# Residue replacements in a minibinder against a Phaeobacter italicus transcriptional regulator

The binder covered a largely helical surface near the C-terminal end of the target sequence, taken from the anaerobic benzoate catabolism transcriptional regulator of Phaeobacter italicus. Leucine, isoleucine, valine, alanine and glycine made up most of this surface, with a few charged residues among them.

Target sequence: MPHEIDIYVGTMIRQTRRLRGMSQKQLANEIGIKFQQVQKYEAGANRVSASRLWQIANVLEMPLVELFPAANGPETGPTELSPAETRLLLAYRGCDSAGQNAINRVVEGVNALLPALAE

Starting sequence of the 74-residue binder: SRRERRRRRRKARAAVAYKALKEFTTEKLREEYGPDAEALIEQANAFIKSGFESYLKEVDEEFEEEEEEEEEEE

The predicted pose of the binder on its target:
Amino acid sequence: MPHEIDIYVGTMIRQTRRLRGMSQKQLANEIGIKFQQVQKYEAGANRVSASRLWQIANVLEMPLVELFPAANGPETGPTELSPAETRLLLAYRGCDSAGQNAINRVVEGVNALLPALAE
Amino acid sequence: SRRERRRRRRKARAAVAYKALKEFTTEKLREEYGPDAEALIEQANAFIKSGFESYLKEVDEEFEEEEEEEEEEE
């Protein structure tokens, strides 16, 4: 029976870990636990101790407070990237700035094409 | 050579990125337009392919420029 905040924290861990290009095993190794525990944390199935959260935030190079919803509470849960969005973001980050600029130009062209067709 | 390996790596990374962009764009167009998306997908894929080919040419041109600059010495 996972608490709403534990689910939020787990989603933030998973999203940030994937954005850093880390596997669950890599994160687990960095903080000295089994990867199955990381799986449970990310699913919100296990509560994460304050000391463990501090370790995770440090490994993921993120401010600890960003694991939690805003002080006035979450209006919605964190936005989770789809598999296609994740693959695109990782591939984009794998390119140097020249490659990223080229991708940006193609995206702009596709977007310009679609509105014209809709009209 | 070292430059050739860097050029190959840049091209390989670009190929991964353009494939991911194609897959993402296809998914979004099908979500938005359903079965009617196929003509739009073909147009978008052609544009993505053209952009990829243009970038590969840029990489080759940059490789040639770097050879010239290295000969002039930093």
């Amino acid at each position: 029976m996972p608490h709403e905040i534990d689910i939020y924290v787990g989603t933030m861990i998973r999203q940030t870990r994937r954005l850093r290009g880390m596997s669950q095993k890599q994160l687990a190794n960095e903080i000295g636990i089994k990867f199955q525990q990381v799986q449970k944390y990310e699913a919100g199935a296990n509560r994460v101790s304050a000391s463990r959260l501090w370790q995770i935030a440090n490994v993921l190079e993120m401010p600890l407070v960003e694991l939690f919803p805003a002080a006035n509470g979450p209006e919605t849960g964190p936005t989770e990237l789809s598999p296609a969005e994740t693959r695109l973001l990782l591939a984009y980050r794998g390119c140097d700035s020249a490659g990223q600029n080229a991708i940006n130009r193609v995206v702009e062209g596709v977007n310009a094409l679609l509105p014209a067709l809709a009209e | 050579s070292r430059r050739e390996r860097r050029r190959r790596r840049r091209k390989a990374r670009a190929a991964v990125a353009y494939k991911a962009l194609k897959e993402f764009t296809t998914e979004k167009l099908r979500e938005e337009y359903g079965p009617d998306a196929e003509a739009l997908i073909e147009q978008a894929n052609a544009f993505i392919k053209s952009g990829f080919e243009s970038y590969l040419k840029e990489v080759d041109e940059e490789f040639e420029e770097e050879e010239e600059e290295e000969e002039e010495e930093e």

In binder helix 1, A17, Y18, A20, L21 and F24 lay against a patch that included target L88, A91, I103 and V106. In helix 2, F47, I48 and Y55 followed the target helix from A98 to G109. Binder R10, E23 and E58 formed salt bridges with target D96, R87 and R105, respectively.

All structures and binding outcomes described here were computed, and none was measured. Each variant was made from, and compared with, the best design up to that point, called the working design.

## F24V+Q43R

Binder F24 rested against target A84, E85 and L88, while Q43 only grazed target L113 and L117. Following F24V+Q43R, the binder was predicted to bind more strongly, and this variant became the working design.

V24 kept the same partners, and R43 settled against target L117. The compact valine may have fitted its patch better, or the long aliphatic stem of arginine may have covered the leucine. Neither replacement was tested alone.

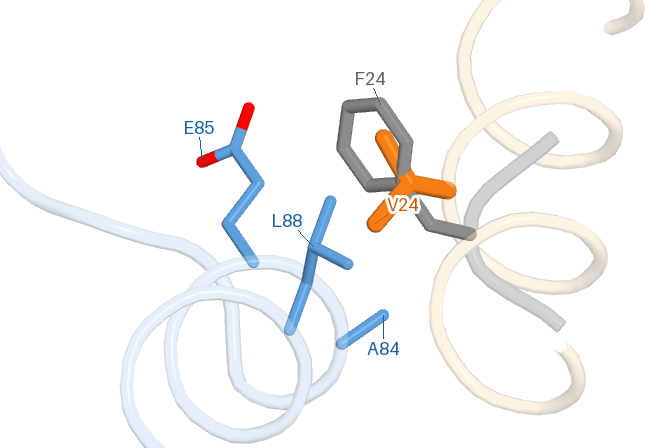
Binder F24V beside target A84, E85 and L88, with the old side chain in gray, the new one in orange and target residues in blue. These views use one predicted model apiece and draw its polar contacts as dashes; the text follows the consensus of the predictions, so the two can differ.

## Y18F

Binder Y18, in helix 1, contacted target I103 and V106. When Y18F was introduced, predicted affinity rose, and the replacement was kept.

F18 retained those contacts and also reached target A102. The two side chains differ only by a hydroxyl, which was probably costly to bury among nonpolar neighbours.

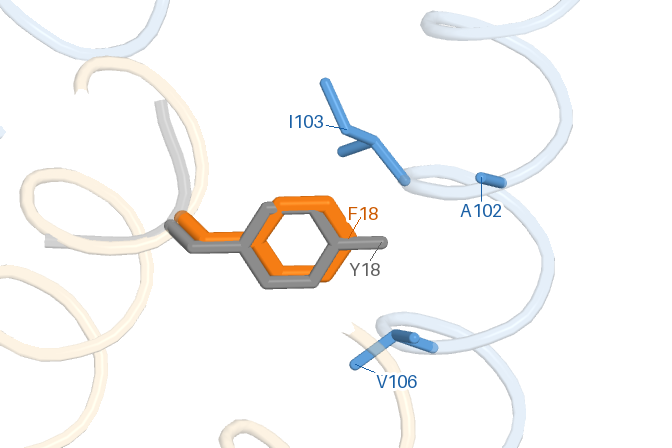
Binder Y18F with target A102, I103 and V106.

## R13N

Binder R13 donated a hydrogen bond to the backbone of target G94. The predicted effect of R13N was neither stronger nor weaker binding, so arginine stayed.

N13 formed a hydrogen bond to the same backbone, suggesting that this contact required neither length nor positive charge.

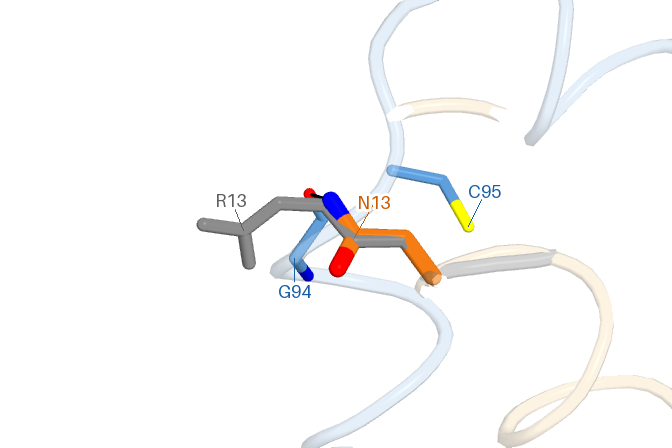
Binder R13N with target G94 and C95.

## E58Q

Binder E58, in helix 2, formed a salt bridge with target R105. With E58Q in place, modelled binding was about the same as for the working design, which was left unchanged.

The neutral Q58 only brushed R105, and binder Y33 gained a contact with target A118. The salt bridge apparently contributed little, as is common for ion pairs exposed to water.

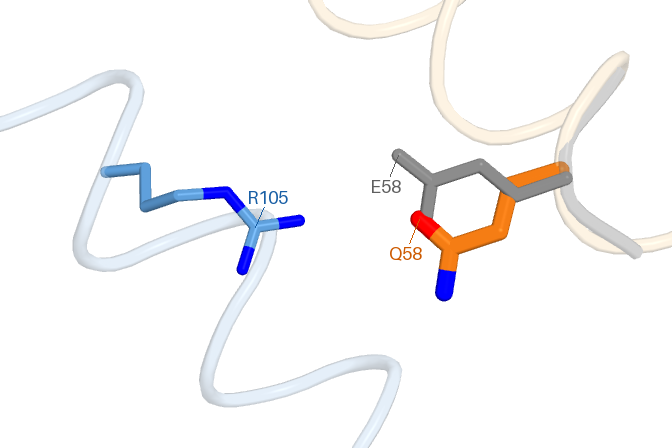
Binder E58Q with target R105.

## R13A

This replacement removed the side chain through which binder R13 bonded to target G94. Following R13A, the binder was expected to bind about as strongly as before, and the variant was not adopted.

A13 lay against target C95, while binder R6 paired with target D96 and binder V16 met target A91. Either the hydrogen bond was dispensable or these contacts made up for it.

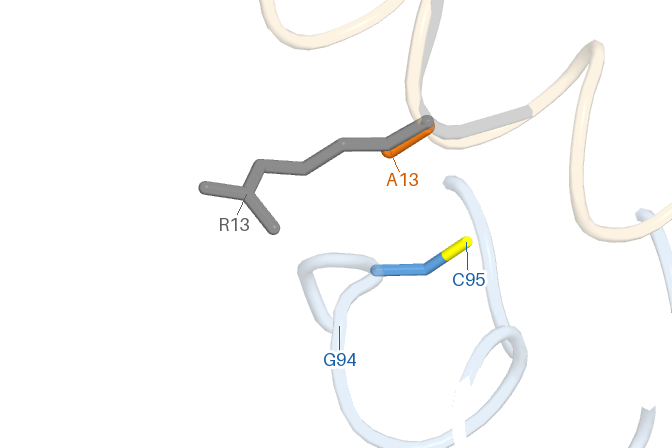
Binder R13A with target G94 and C95.

## F18Y+V24D

Binder F18 touched target A102, I103 and V106, and V24 touched target A84, E85 and L88. When F18Y+V24D was introduced, predicted affinity fell sharply, and the pair was discarded.

The variant could not be placed reliably on the target, so its contacts were unknown. Restoring the hydroxyl undid an earlier gain, and aspartate would plausibly add a further penalty by placing a negative charge beside target E85 and the hydrophobic L88.

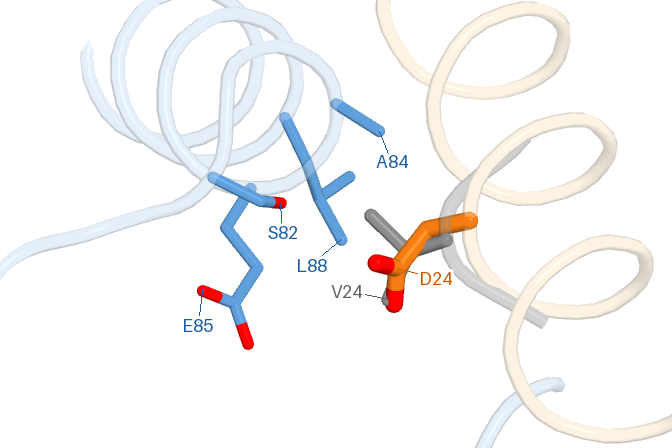
Binder V24D with target S82, A84, E85 and L88.

## E23K+A44L+F47L

Binder E23 paired with target R87, A44 lightly touched target V110 and L113, and F47 covered target V106, G109 and V110. The computed effect of E23K+A44L+F47L was much weaker binding, and the working design was retained.

K23 contacted target A84 but brought a positive charge close to R87. Both leucines met target V110, and binder Y55 gained a hydrogen bond to target D96, while binder A17, A20 and L21 each lost some contact. Turning attraction into repulsion may have loosened helix 1, although the three replacements were not separated.

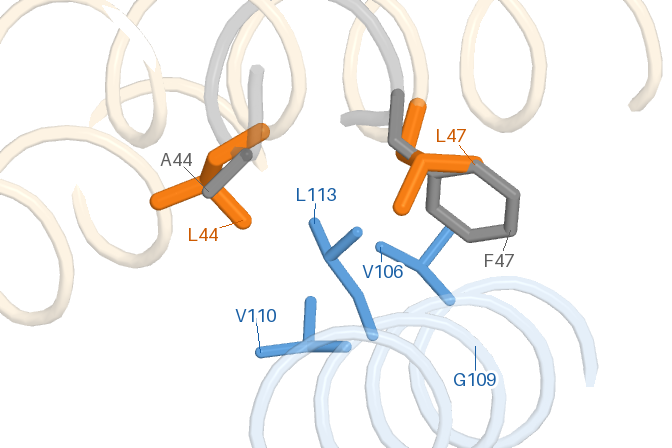
Binder F47L and A44L with target V106, G109, V110 and L113.

## T25I

Binder T25, in helix 1, made only marginal contact with target V110. With T25I in place, predicted binding roughly matched that of the working design, and the variant was set aside.

I25 and binder A44 now both lay against V110, but binder I48 lost its contact there. Packing around this valine seems to have been redistributed with little net benefit.

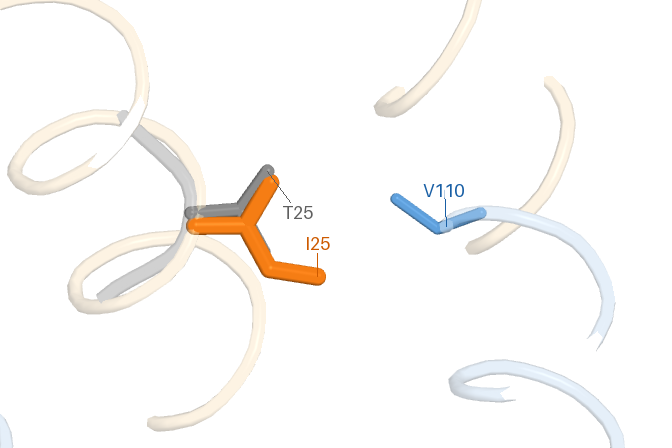
Binder T25I with target V110.

## T25I+F47L+E58Q

Binder T25 grazed target V110, F47 lay across target V106, G109 and V110, and E58 paired with target R105. Following T25I+F47L+E58Q, the binder was predicted to bind more strongly, and all three replacements were carried forward.

I25 engaged target V110, L47 contacted target G109, V110 and L113, and Q58 only skimmed target A98. Binder L21 gained target I103, A44 gained target V110, and Y55 formed a hydrogen bond to target D96, although A17, F18 and L21 each gave up some contact. Because T25I and E58Q had each been neutral alone, the gain probably came from F47L or from the combination. A leucine, smaller than the aromatic ring, may have let the helices sit better around target V110.

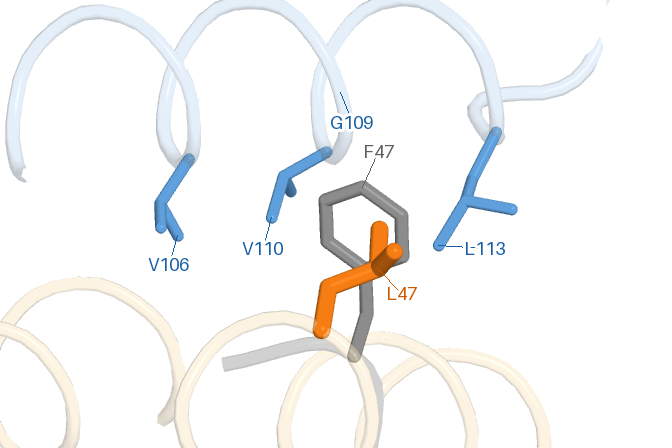
Binder F47L with target V106, G109, V110 and L113.

## F18Y+Y55F

Binder F18 now touched target A102 and I103, while Y55 lay over target A98, G99 and A102 and bonded to D96. When F18Y+Y55F was introduced, computed affinity fell, and neither replacement was kept.

Y18 contacted target I103 and V106. F55 preserved the ring contacts but lost the hydrogen bond. That loss may have mattered, but tyrosine had already been less favorable at position 18 and could have explained the decline by itself.

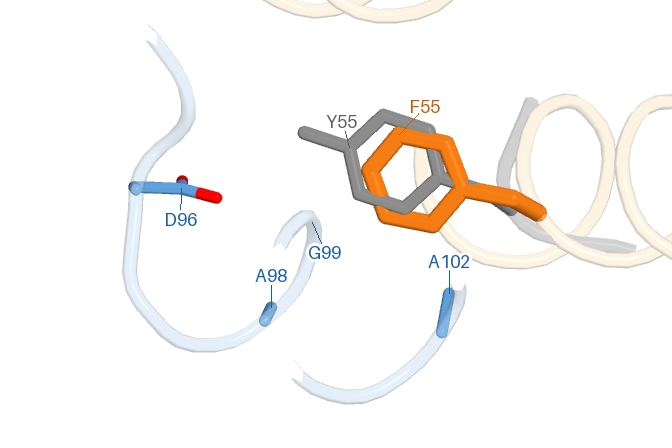
Binder Y55F with target D96, A98, G99 and A102.

## R10Y+E27T

Binder R10 formed a salt bridge with target D96, and E27 bonded to target S82 while lying near the similarly charged E85. The predicted effect of R10Y+E27T was weaker binding, so the variant was dropped.

Y10 scarcely reached D96, T27 had no persistent partner, and binder K28 no longer lay against target E85. The lost polar interactions presumably outweighed any relief of repulsion, though the share of each replacement was unresolved.

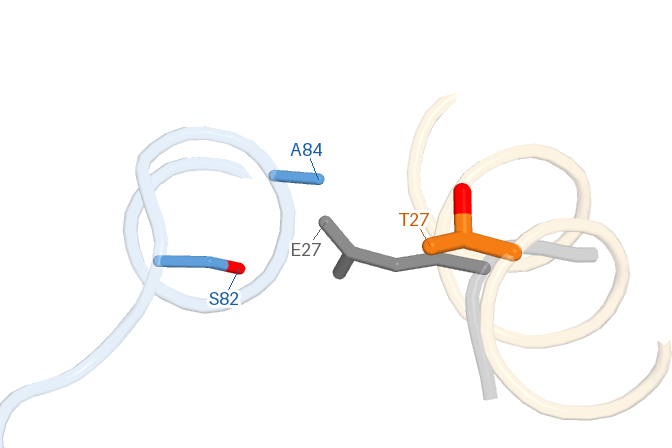
Binder E27T with target S82 and A84.

## G51D

Binder G51, in helix 2, was in faint contact with target V106. With G51D in place, modelled binding was far weaker than for the working design, and glycine was retained.

D51 pressed against V106, and binder Y33 lost target P115. The added contact was probably harmful because it forced a carboxylate to shed water against a hydrocarbon side chain, in a spot where glycine had allowed a close approach.

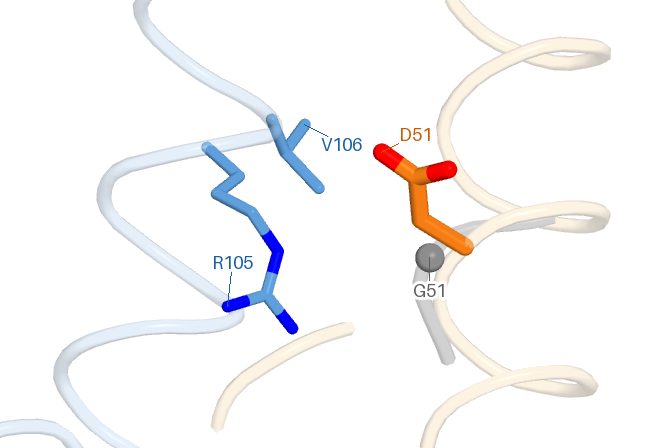
Binder G51D with target R105 and V106.

## F18Y+Y33G

Binder F18 contacted target A102 and I103, and Y33 rested on target P115. Following F18Y+Y33G, the binder was expected to bind much more weakly, and the working design stood.

Y18 again met target I103 and V106, while G33 only brushed target L117. Beyond the likely cost of the hydroxyl, glycine removed the ring that had covered the proline and may have destabilized helix 1.

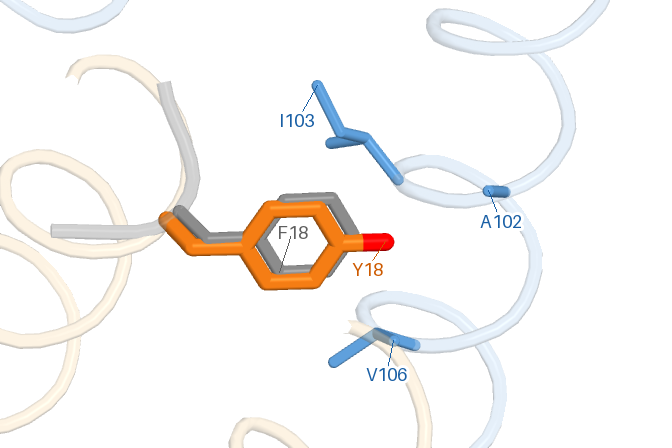
Binder F18Y with target A102, I103 and V106.

## A14K+L47A+G51Y

Binder A14 and G51 lightly touched target C95 and V106, respectively, and L47 covered target G109, V110 and L113. When A14K+L47A+G51Y was introduced, predicted affinity dropped steeply, and the variant was rejected.

No dependable model of the complex emerged, so contacts could not explain the result. Lysine and tyrosine may have crowded sites suited to small residues, while alanine would have removed much of the hydrophobic contact at position 47.

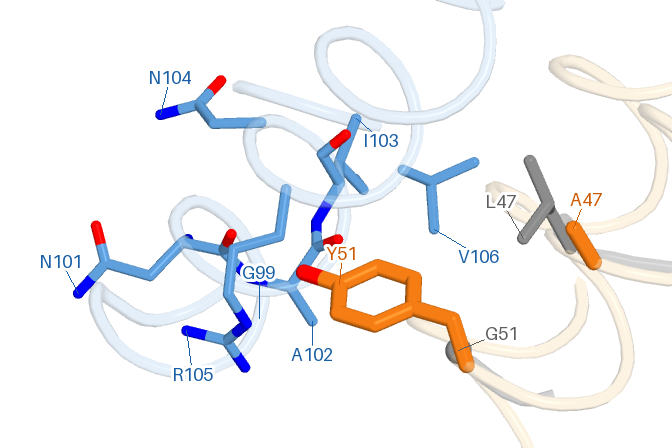
Binder L47A and G51Y, laid onto the working design's pose, with target G99 and N101 through V106.

## A44L

Binder A44, in helix 2, sat against target V110. The modelled effect of A44L was weaker binding, and alanine stayed.

L44 touched target V110 and L117, but neighbouring contacts shifted, and binder R43 lost target L113 among other gains and losses. The larger side chain probably disturbed an already close fit, and it may also have contributed to the decline with E23K+A44L+F47L.

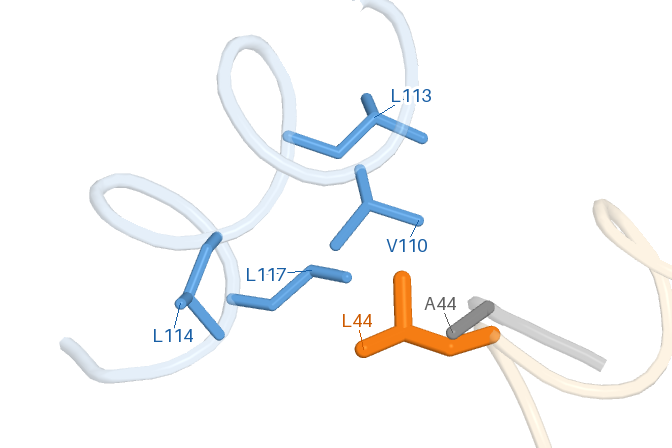
Binder A44L with target V110, L113, L114 and L117.

## R13N+E67V

Binder R13 bonded to the backbone of target G94, whereas E67, late in helix 2, had no lasting contact with the target. With R13N+E67V in place, predicted binding was about the same as for the working design, and the pair was not adopted.

N13 again preserved the hydrogen bond, and V67 stayed out of the interface, consistent with tolerance at both positions.

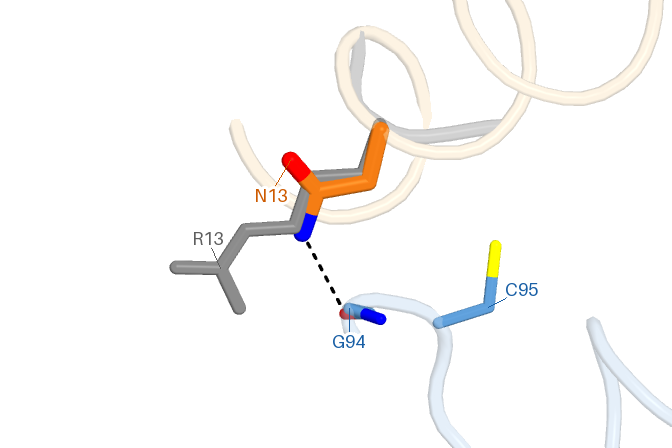
Binder R13N with target G94 and C95.

## Y18F+F24V+T25I+Q43R+F47L+E58Q

The best design overall carried these six replacements. Its interface was modelled with confidence, and it was predicted to bind far more strongly than the starting design.

Final sequence: SRRERRRRRRKARAAVAFKALKEVITEKLREEYGPDAEALIERANALIKSGFESYLKQVDEEFEEEEEEEEEEE

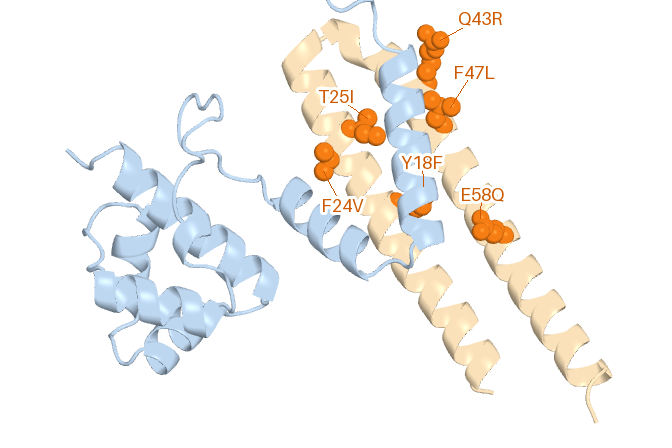
The whole final complex, with the target in pale blue, the binder in pale orange and side chains that differ from the start as orange spheres.

## What the target favored in a binder

The predictions favored a closely fitted nonpolar face over target L88, I103, V106 and V110. Binder A17, F18, A20, L21, V24 and I25 supplied it from helix 1, and A44, L47 and I48 from helix 2. Single replacements gave the clearest preferences: phenylalanine over tyrosine at 18, alanine over leucine at 44, and glycine over aspartate at 51. V24 with R43, and L47 with I25 and Q58, were favored only as groups.

Around this core, the predictions supported keeping binder R10 opposite target D96, E23 opposite target R87, E27 near target S82, and tyrosines at binder positions 33 and 55, although that evidence came from combined replacements. Binder positions 13, 58 and 67 tolerated the changes tried. The models argued against charge or hydroxyl groups on the hydrophobic patch, a positive residue facing target R87, and extra bulk where small binder residues already met the target.